# Side-chain substitutions in a minibinder against a HigA antidote protein

The target is a HigA family addiction module antidote protein from Lactobacillales.

Target sequence: MLHRENKIKEYHTSSAADLLKEVMDYYDITQKDLAARIGVSQKNISDILNRKRFLTEVLALRIEKIMGISSKLLLALDSNYKLNLAKANINN

Starting binder sequence: GEEEEIFEAGREMSELIIEFMRELAKAETPEDRAAVYRYNARRFKRKFGDRDKRLARPYLRLARRLFRSAHDENGDDDDIEFLEEQ

A model of the two together, with the target as the first chain:
């Protein structure tokens, strides 16, 4: 019964944080710069990048407007990441 | 300008990545994952194999991570070579 969940558990999945890190690194955007541009605290950005919290729809849209990253992709990455995390936790 | 080209390349890559993720979520067997992998590797190569990779580099790096996570045991030698940095 529970052994069927093992089909996906070994994949490392990307989250919105992973794409944000890559884009910020490529364009030399600091956490401070991003926080200032989208109107949140630097702590909020740090928490998102460390997966302590996930993007809201509003934040994803603000990031898209400022950085050109698809908000649809950002939200899809976080949704998929949370689903895979939940699947891993169900095993034991 | 350059920013508009980056946005458009990012949009195109984003749509392909979203679909790839959906197909991986449906894949239940190693054979299904291998089929999803090969289909999407060919699709990405067709769309971006000859393009200037600098325009979509962060998205290409994301795509490479997704292919590697799906590819643990089913890789072909050339399927994602176009995604490697030179």
């Amino acid at each position: 019964m529970l052994h069927r969940e093992n089909k996906i558990k070994e994949y490392h999945t990307s989250s919105a944080a992973d794409l944000l890190k890559e884009v910020m690194d490529y364009y030399d955007i600091t956490q401070k710069d991003l926080a200032a541009r989208i109107g949140v605290s630097q702590k909020n950005i740090s928490d998102i990048l460390n997966r302590k919290r996930f993007l809201t729809e509003v934040l994803a849209l603000r990031i898209e407007k400022i950085m050109g990253i698809s908000s649809k992709l950002l939200l899809a990455l976080d949704s998929n990441y949370k689903l895979n995390l939940a699947k891993a936790n169900i095993n034991n | 300008g350059e920013e508009e080209e980056i946005f458009e390349a990012g949009r195109e890559m984003s749509e392909l990545i979203i679909e790839f993720m959906r197909e991986l979520a449906k894949a239940e067997t190693p054979e299904d994952r291998a089929a999803v992998y090969r289909y999407n590797a060919r699709r990405f190569k067709r769309k971006f194999g000859d393009r200037d990779k600098r325009l979509a580099r962060p998205y290409l790096r994301l795509a490479r991570r997704l292919f590697r996570s799906a590819h643990d045991e089913n890789g072909d030698d050339d399927d994602i070579e176009f995604l490697e940095e030179q």

Every structure and binding effect described here was predicted by computation rather than measured.

## Step 1: I17T/A27L

The starting design was the first template, the best design so far against which each variant was compared. In its first helix, Ile17 lay against the target's Leu73, while Ala27 sat in a loop with no lasting target contact. With I17T/A27L, predicted binding was reduced, and the pair was dropped. The variant could not be placed reliably on the target. Threonine's polar hydroxyl may have suited the leucine poorly, although the loop substitution could also have been responsible.

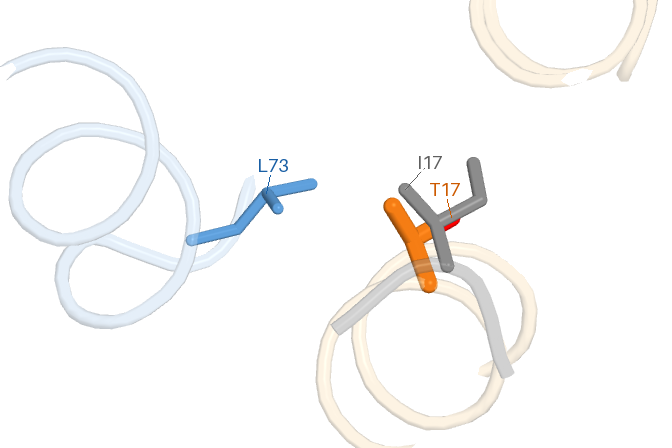
I17T beside the target's Leu73, with the old side chain in gray, the new one in orange and target residues in blue. Throughout, dashed lines are the polar contacts of just the one model drawn; the text goes by what most predictions agree on, which may be fewer bonds.

## Step 2: E28A/R54K

The binder's Glu28, in a loop, had no regular partner on the target, and Arg54, in helix 3, formed a backbone hydrogen bond with the target's Tyr26. E28A/R54K left predicted binding essentially unchanged, so the template stayed. Ala28 likewise made no steady contact, and Lys54 kept both the hydrogen bond and the positive charge.

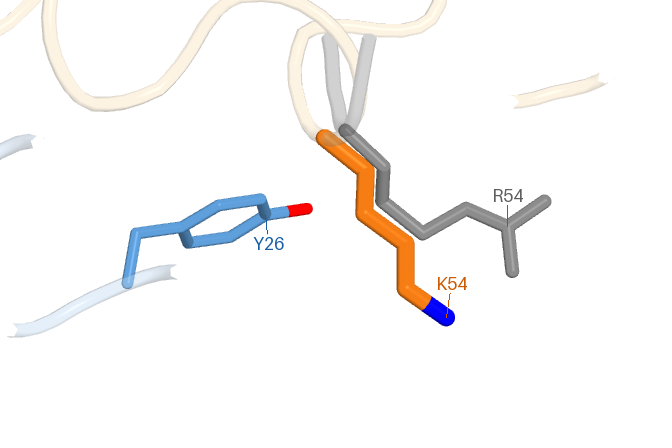
R54K and the target's Tyr26.

## Step 3: I17V

I17V removed one carbon from the binder side chain that touched the target's Leu73. The modelled interaction was about as strong as before, and isoleucine was retained. Valine still reached Leu73, suggesting that a smaller branched, nonpolar residue was enough for this contact.

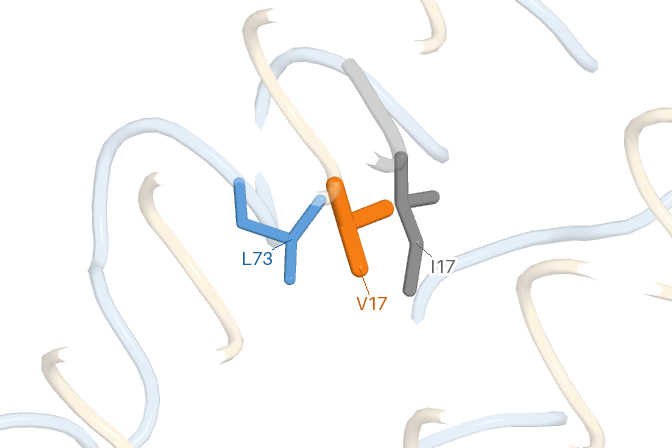
I17V next to the target's Leu73.

## Step 4: Y59D/R61K

In binder helix 3, Tyr59 rested on the target's Leu19 and Leu73, and Arg61 formed a salt bridge with its Glu22. Y59D/R61K was predicted to diminish binding sharply and was discarded. No dependable binding arrangement emerged. Lysine preserved the charge at 61, so the likelier cause was aspartate, whose carboxylate would be costly to bury among leucines, but the two were not tested separately.

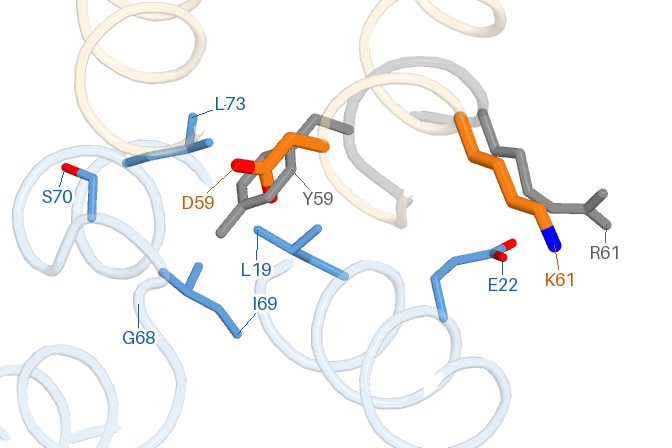
Y59D/R61K with the target's Leu19, Glu22, Gly68, Ile69, Ser70 and Leu73.

## Step 5: R57A/Y59W

This step replaced the binder's Arg57, which leaned on the target's Tyr26, and again Tyr59, the partner of its Leu19 and Leu73. The R57A/Y59W variant came out behind in the prediction and was set aside. Its position on the target was uncertain. Tryptophan may have been too bulky for the site, or shortening residue 57 may have removed useful contact.

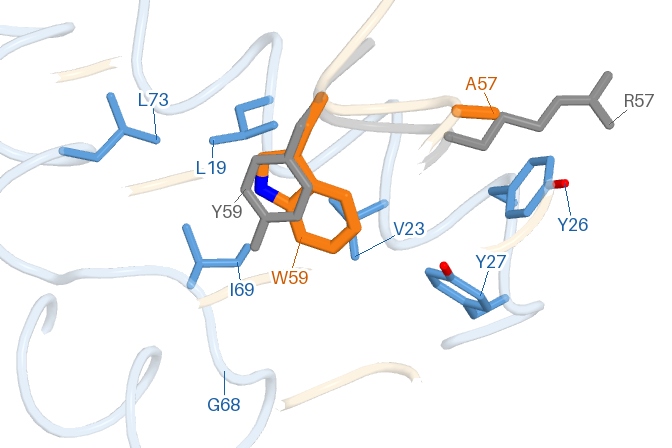
R57A/Y59W with the target's Leu19, Val23, Tyr26, Tyr27, Ile69 and Leu73.

## Step 6: G10V/R11H

Neither Gly10 nor Arg11, in binder helix 1, had a persistent contact with the target. G10V/R11H was predicted to boost binding greatly and became the template.

Val10 settled against the target's Gly68 and Ile69. His11 touched Glu64 and Gly68 of the target, hydrogen-bonding to the former and making a backbone-to-backbone bond with the latter. The binder shifted, bringing its Phe7 to the target's Lys65 and its Ser14 into a hydrogen bond with the Ser70 backbone, while its Arg57 and Pro58 left Tyr26. Gly68, having no side chain, probably allowed a close approach, and valine supplied nonpolar surface that glycine lacked. Neither substitution could be credited alone.

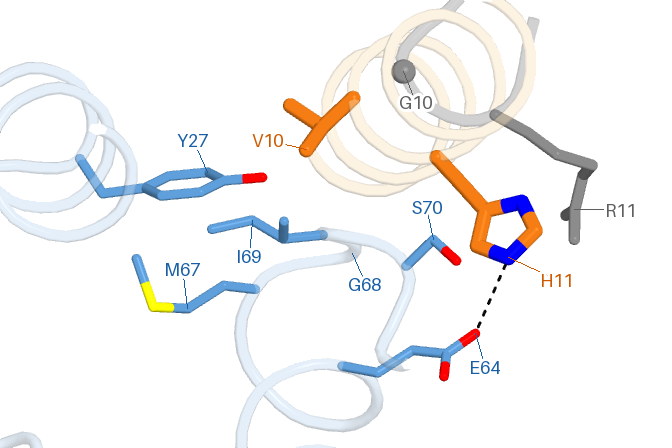
G10V/R11H with the target's Glu64, Gly68, Ile69 and Ser70.

## Step 7: L66V/E81I

Leu66 in binder helix 3 touched the target's Leu77, whereas Glu81 in helix 4 had no stable contact. The modelled interaction became much weaker with L66V/E81I, which was not kept. Neither new residue engaged the target, and the binder moved, losing the contact of its Tyr59 with the target's Val23 and the hydrogen bond from its Arg54 to the Asp25 backbone. Valine was probably too short to reach Leu77, and it favors helices less than leucine, though E81I may have contributed.

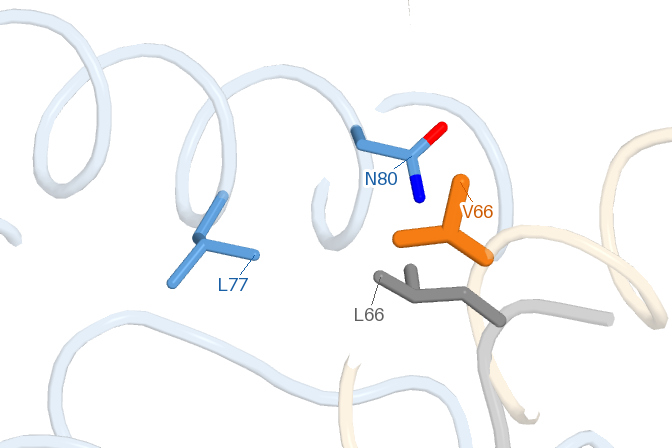
L66V with the target's Leu77 and Asn80.

## Step 8: K45R/R54K

Lys45, in binder helix 2, did not engage the target. Arg54 now lay along the target's Tyr26 and hydrogen-bonded to the backbone of its Asp25. K45R/R54K was expected to be a weaker binder, and the template stood. Lys54 kept the Tyr26 contact without the hydrogen bond, and Arg45 found no partner. The lost bond might have mattered in this pose, but R54K had been tolerated in step 2, so the cause remained open.

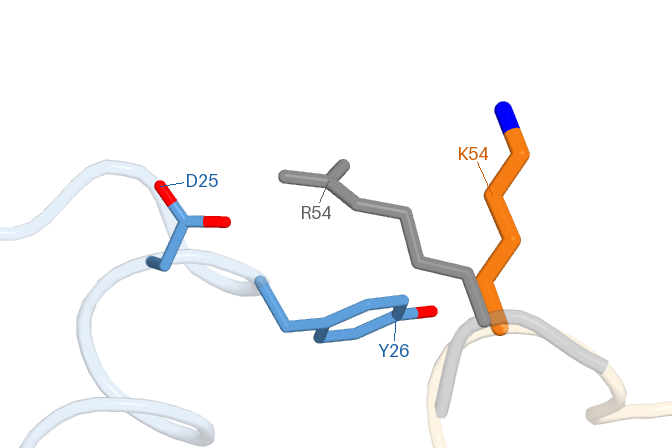
R54K with the target's Asp25 and Tyr26.

## Step 9: Y59F

Y59F removed the hydroxyl from the binder's Tyr59, which by now sat against the target's Leu19 and Val23. Predicted binding improved, and the substitution was carried forward. Phenylalanine kept both contacts. Elsewhere, the binder's His11 gained a hydrogen bond to the target's Gly68 backbone, and its Arg22 came near the like-charged Lys72. The nonpolar site apparently preferred a ring of the same size with no polar group to bury, consistent with the setbacks involving aspartate and tryptophan.

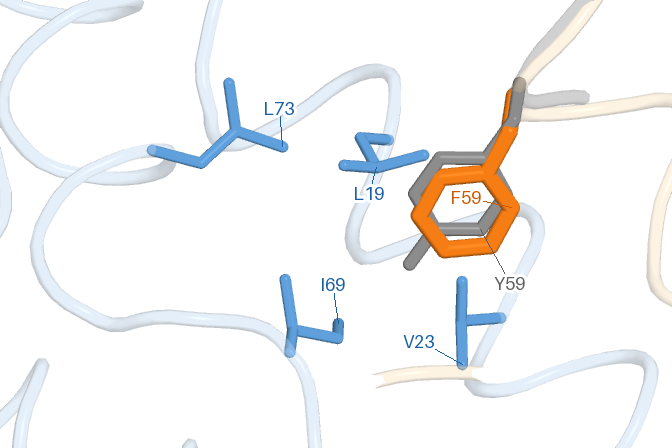
Y59F among the target's Leu19, Val23, Ile69 and Leu73.

## Step 10: I17K/R65Q

The binder's Ile17 still met the target's Leu73, while Arg65, in helix 3, only grazed its His12, Thr13 and Ser14. I17K/R65Q fell far behind in the prediction and was rejected. The model found no convincing placement for it. Lysine plausibly put charge into a contact that isoleucine and valine had both satisfied. Glutamine also removed a positive charge that, in the starting design, had paired with the target's Asp18 and Glu22.

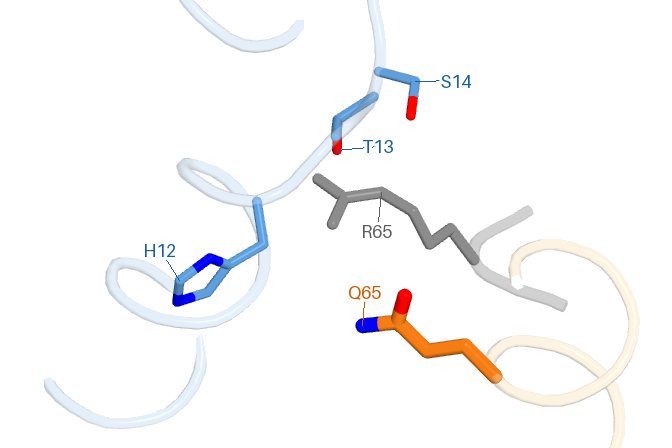
R65Q near the target's His12, Thr13 and Ser14, with the variant laid onto the template's pose.

## Step 11: E15P/R65L

Glu15, in binder helix 1, hydrogen-bonded to the target's Ser70, and Arg65 skirted target residues 12 to 14. With E15P/R65L, predicted binding was greatly reduced, and the template was kept. Again the complex had no reliable geometry. Proline cannot donate a backbone hydrogen bond and probably disturbed the helix, besides removing the group that bonded to Ser70. Losing Arg65 may have added to the cost, here as in step 10.

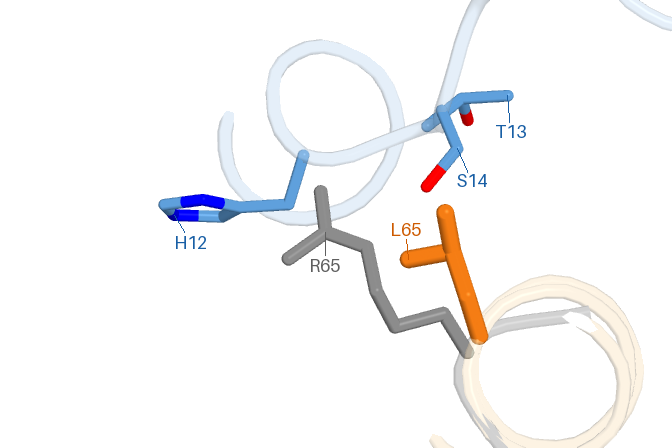
R65L near the target's His12, Thr13 and Ser14, with the variant superposed on the template's pose.

## Step 12: R54Q

R54Q neutralized the binder's Arg54, which lay against the target's Tyr26. The prediction showed no appreciable change in binding, and arginine remained. Glutamine maintained the contact, and the binder's Arg65 picked up a salt bridge with the target's Glu22. A positive charge at 54 thus appeared dispensable.

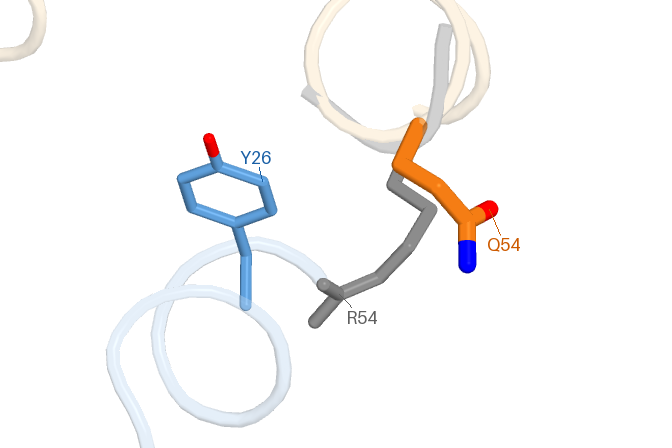
R54Q beside the target's Tyr26.

## Step 13: L55F

Leu55, in binder helix 3, also touched the target's Tyr26. L55F was predicted to diminish binding and was not adopted. The ring went to the target's Tyr27 instead, and the binder's Ile6 lost its own contact with that tyrosine. The binder's His11 bond to the Gly68 backbone and its Glu73 salt bridge to Lys87 also disappeared. The larger side chain may have crowded out Ile6, a cost that new contacts elsewhere did not repay.

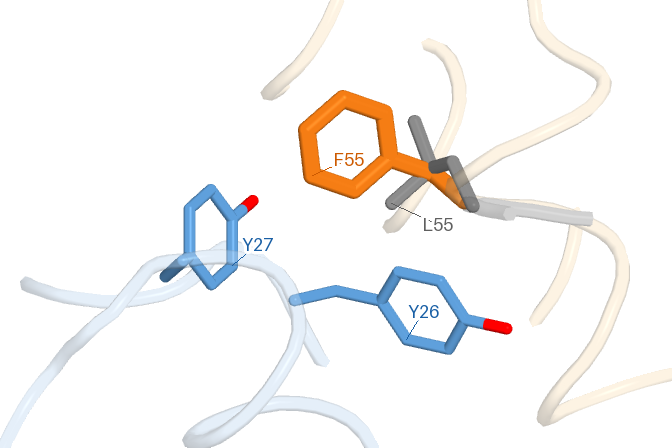
L55F with the target's Tyr26 and Tyr27.

## Step 14: F44L/E73M

Phe44, in binder helix 2, had no steady target contact, and Glu73, in helix 3, formed a salt bridge with the target's Lys87. The F44L/E73M variant came out ahead in the prediction and became the template. Met73 lay against Lys87, and the binder's Met21 gained contact with the target's Asn80. An exposed salt bridge is often worth little, so methionine against the lysine's hydrocarbon stem may have served better. Leu44 still did not engage the target, but it could have acted through the binder's fold.

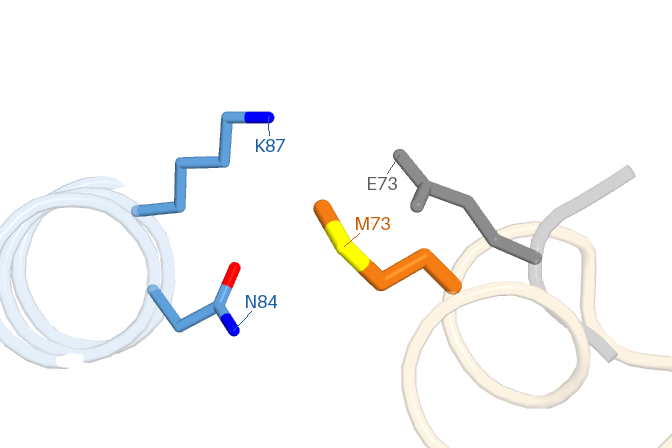
E73M with the target's Asn84 and Lys87.

## Step 15: R54M/L55M

The binder's Arg54 and Leu55 both rested on the target's Tyr26, with Arg54 also hydrogen-bonded to its backbone. R54M/L55M was expected to be a far weaker binder and was discarded. Met54 still touched Tyr26, but Met55 made only backbone hydrogen bonds, to Tyr26 and Tyr27. The pose changed, separating the binder's Asp52, His11 and Leu66 from the target's Tyr26, Ser70 and Leu77, respectively. Given step 13, the loss of leucine's shape at 55 was a plausible but unproven cause.

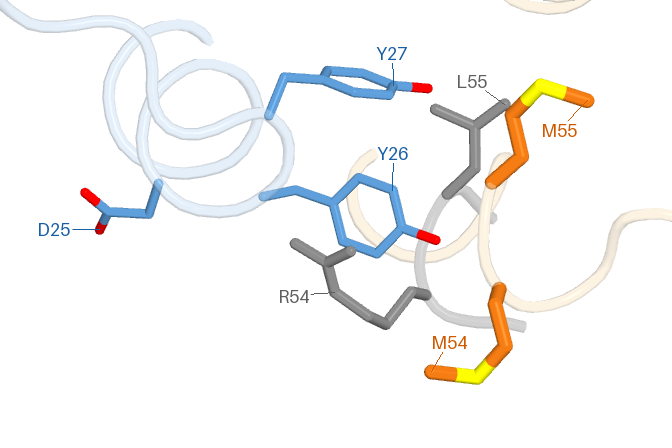
R54M/L55M with the target's Asp25, Tyr26 and Tyr27.

## Step 16: I6K

Ile6, early in binder helix 1, sat against the target's Tyr27. With I6K the modelled interaction grew weaker, so isoleucine stayed. Lysine only brushed Tyr26 and Tyr27, and the binder's Met21, Ser69 and Met73 lost their contacts with the target's Asn80, Asn84 and Lys87. A flexible, charged side chain probably covered the aromatic ring less well than a compact nonpolar one.

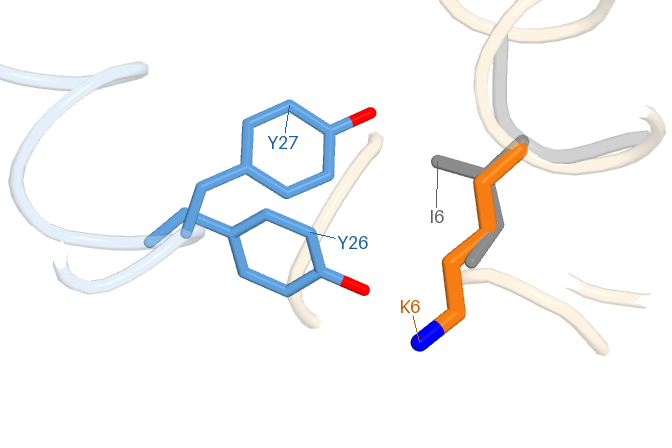
I6K with the target's Tyr26 and Tyr27.

## Step 17: F7R/R54E

Phe7, in binder helix 1, spanned the target's Lys65, Ile66, Met67 and Gly68, while Arg54 touched Tyr26 and bonded to its backbone. Predicted binding was about the same with F7R/R54E, and the template was retained. Arg7 kept Met67 and Gly68, and Glu54 stayed on Tyr26 without the hydrogen bond. Both positions seemed permissive, unless opposing effects had cancelled.

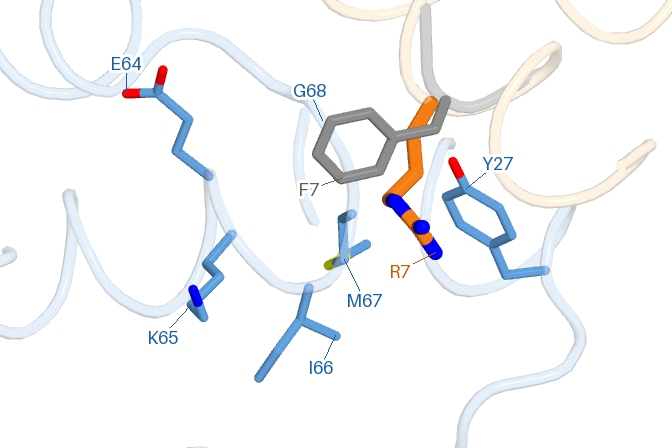
F7R with the target's Lys65, Ile66, Met67 and Gly68.

## Step 18: L62A

Leu62, in binder helix 3, bridged the target's Leu19 and Leu77. L62A reduced predicted binding and was dropped. Alanine reached only Leu77, and the binder shifted, its Ser14 leaving the target's Leu73 and its Met21 leaving Leu77. The truncation probably left a gap in the nonpolar center of the interface.

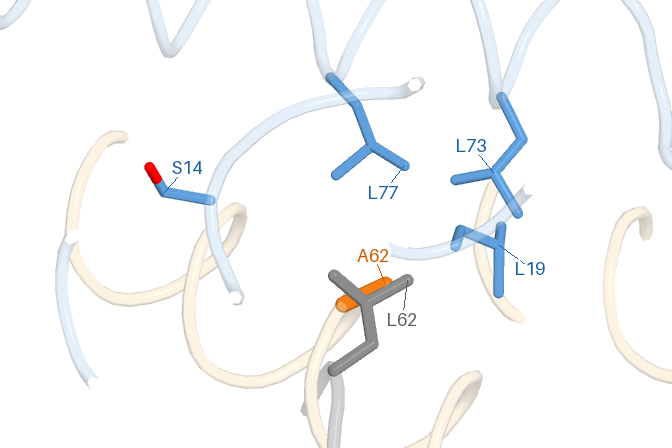
L62A with the target's Ser14, Leu19, Leu73 and Leu77.

## What this target wants from a binder

The best design was the template from step 14. It carried G10V/R11H/F44L/Y59F/E73M, had a confidently modelled interface and was predicted to bind far better than the start.

Final binder sequence: GEEEEIFEAVHEMSELIIEFMRELAKAETPEDRAAVYRYNARRLKRKFGDRDKRLARPFLRLARRLFRSAHDMNGDDDDIEFLEEQ

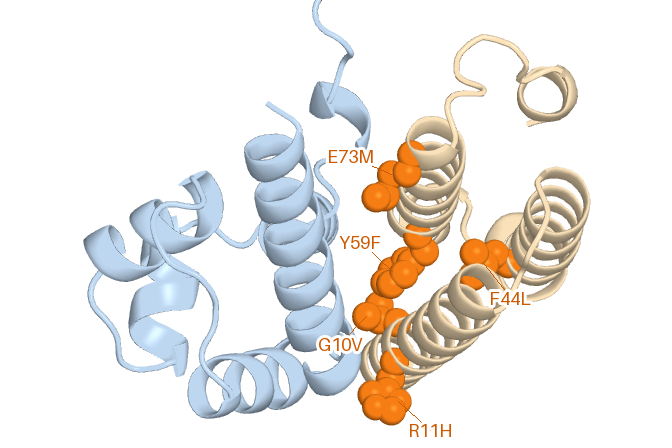
The final complex, with the target in pale blue, the binder in pale orange and side chains that differ from the start as orange spheres.

The predictions favored nonpolar side chains from binder helices 1 and 3 over the target's Leu19, Val23, Leu73 and Leu77: phenylalanine at 59, leucine at 62 and 66, and isoleucine or valine at 17, alongside the untested Ile18 and Met21. They also favored Ile6 and Leu55 against the target's Tyr27 and Tyr26. The largest predicted gain came from Val10 and His11 together, facing the target's Gly68 to Ser70 loop.

Around this center, the binder's Glu15, Arg61 and Arg65 paired with the target's Lys72, Glu22 and Asp18, although their individual worth was not isolated. Position 54 accepted glutamine and, in some combinations, lysine or glutamate. Met73 was favored in company with Leu44.

The predictions argued against charge at binder position 6, extra bulk at 55 and truncation at 62. With less certainty, because the substitutions came in pairs, they disfavored polar or charged residues at 17, aspartate or tryptophan at 59, a shorter side chain at 66 and proline within helix 1.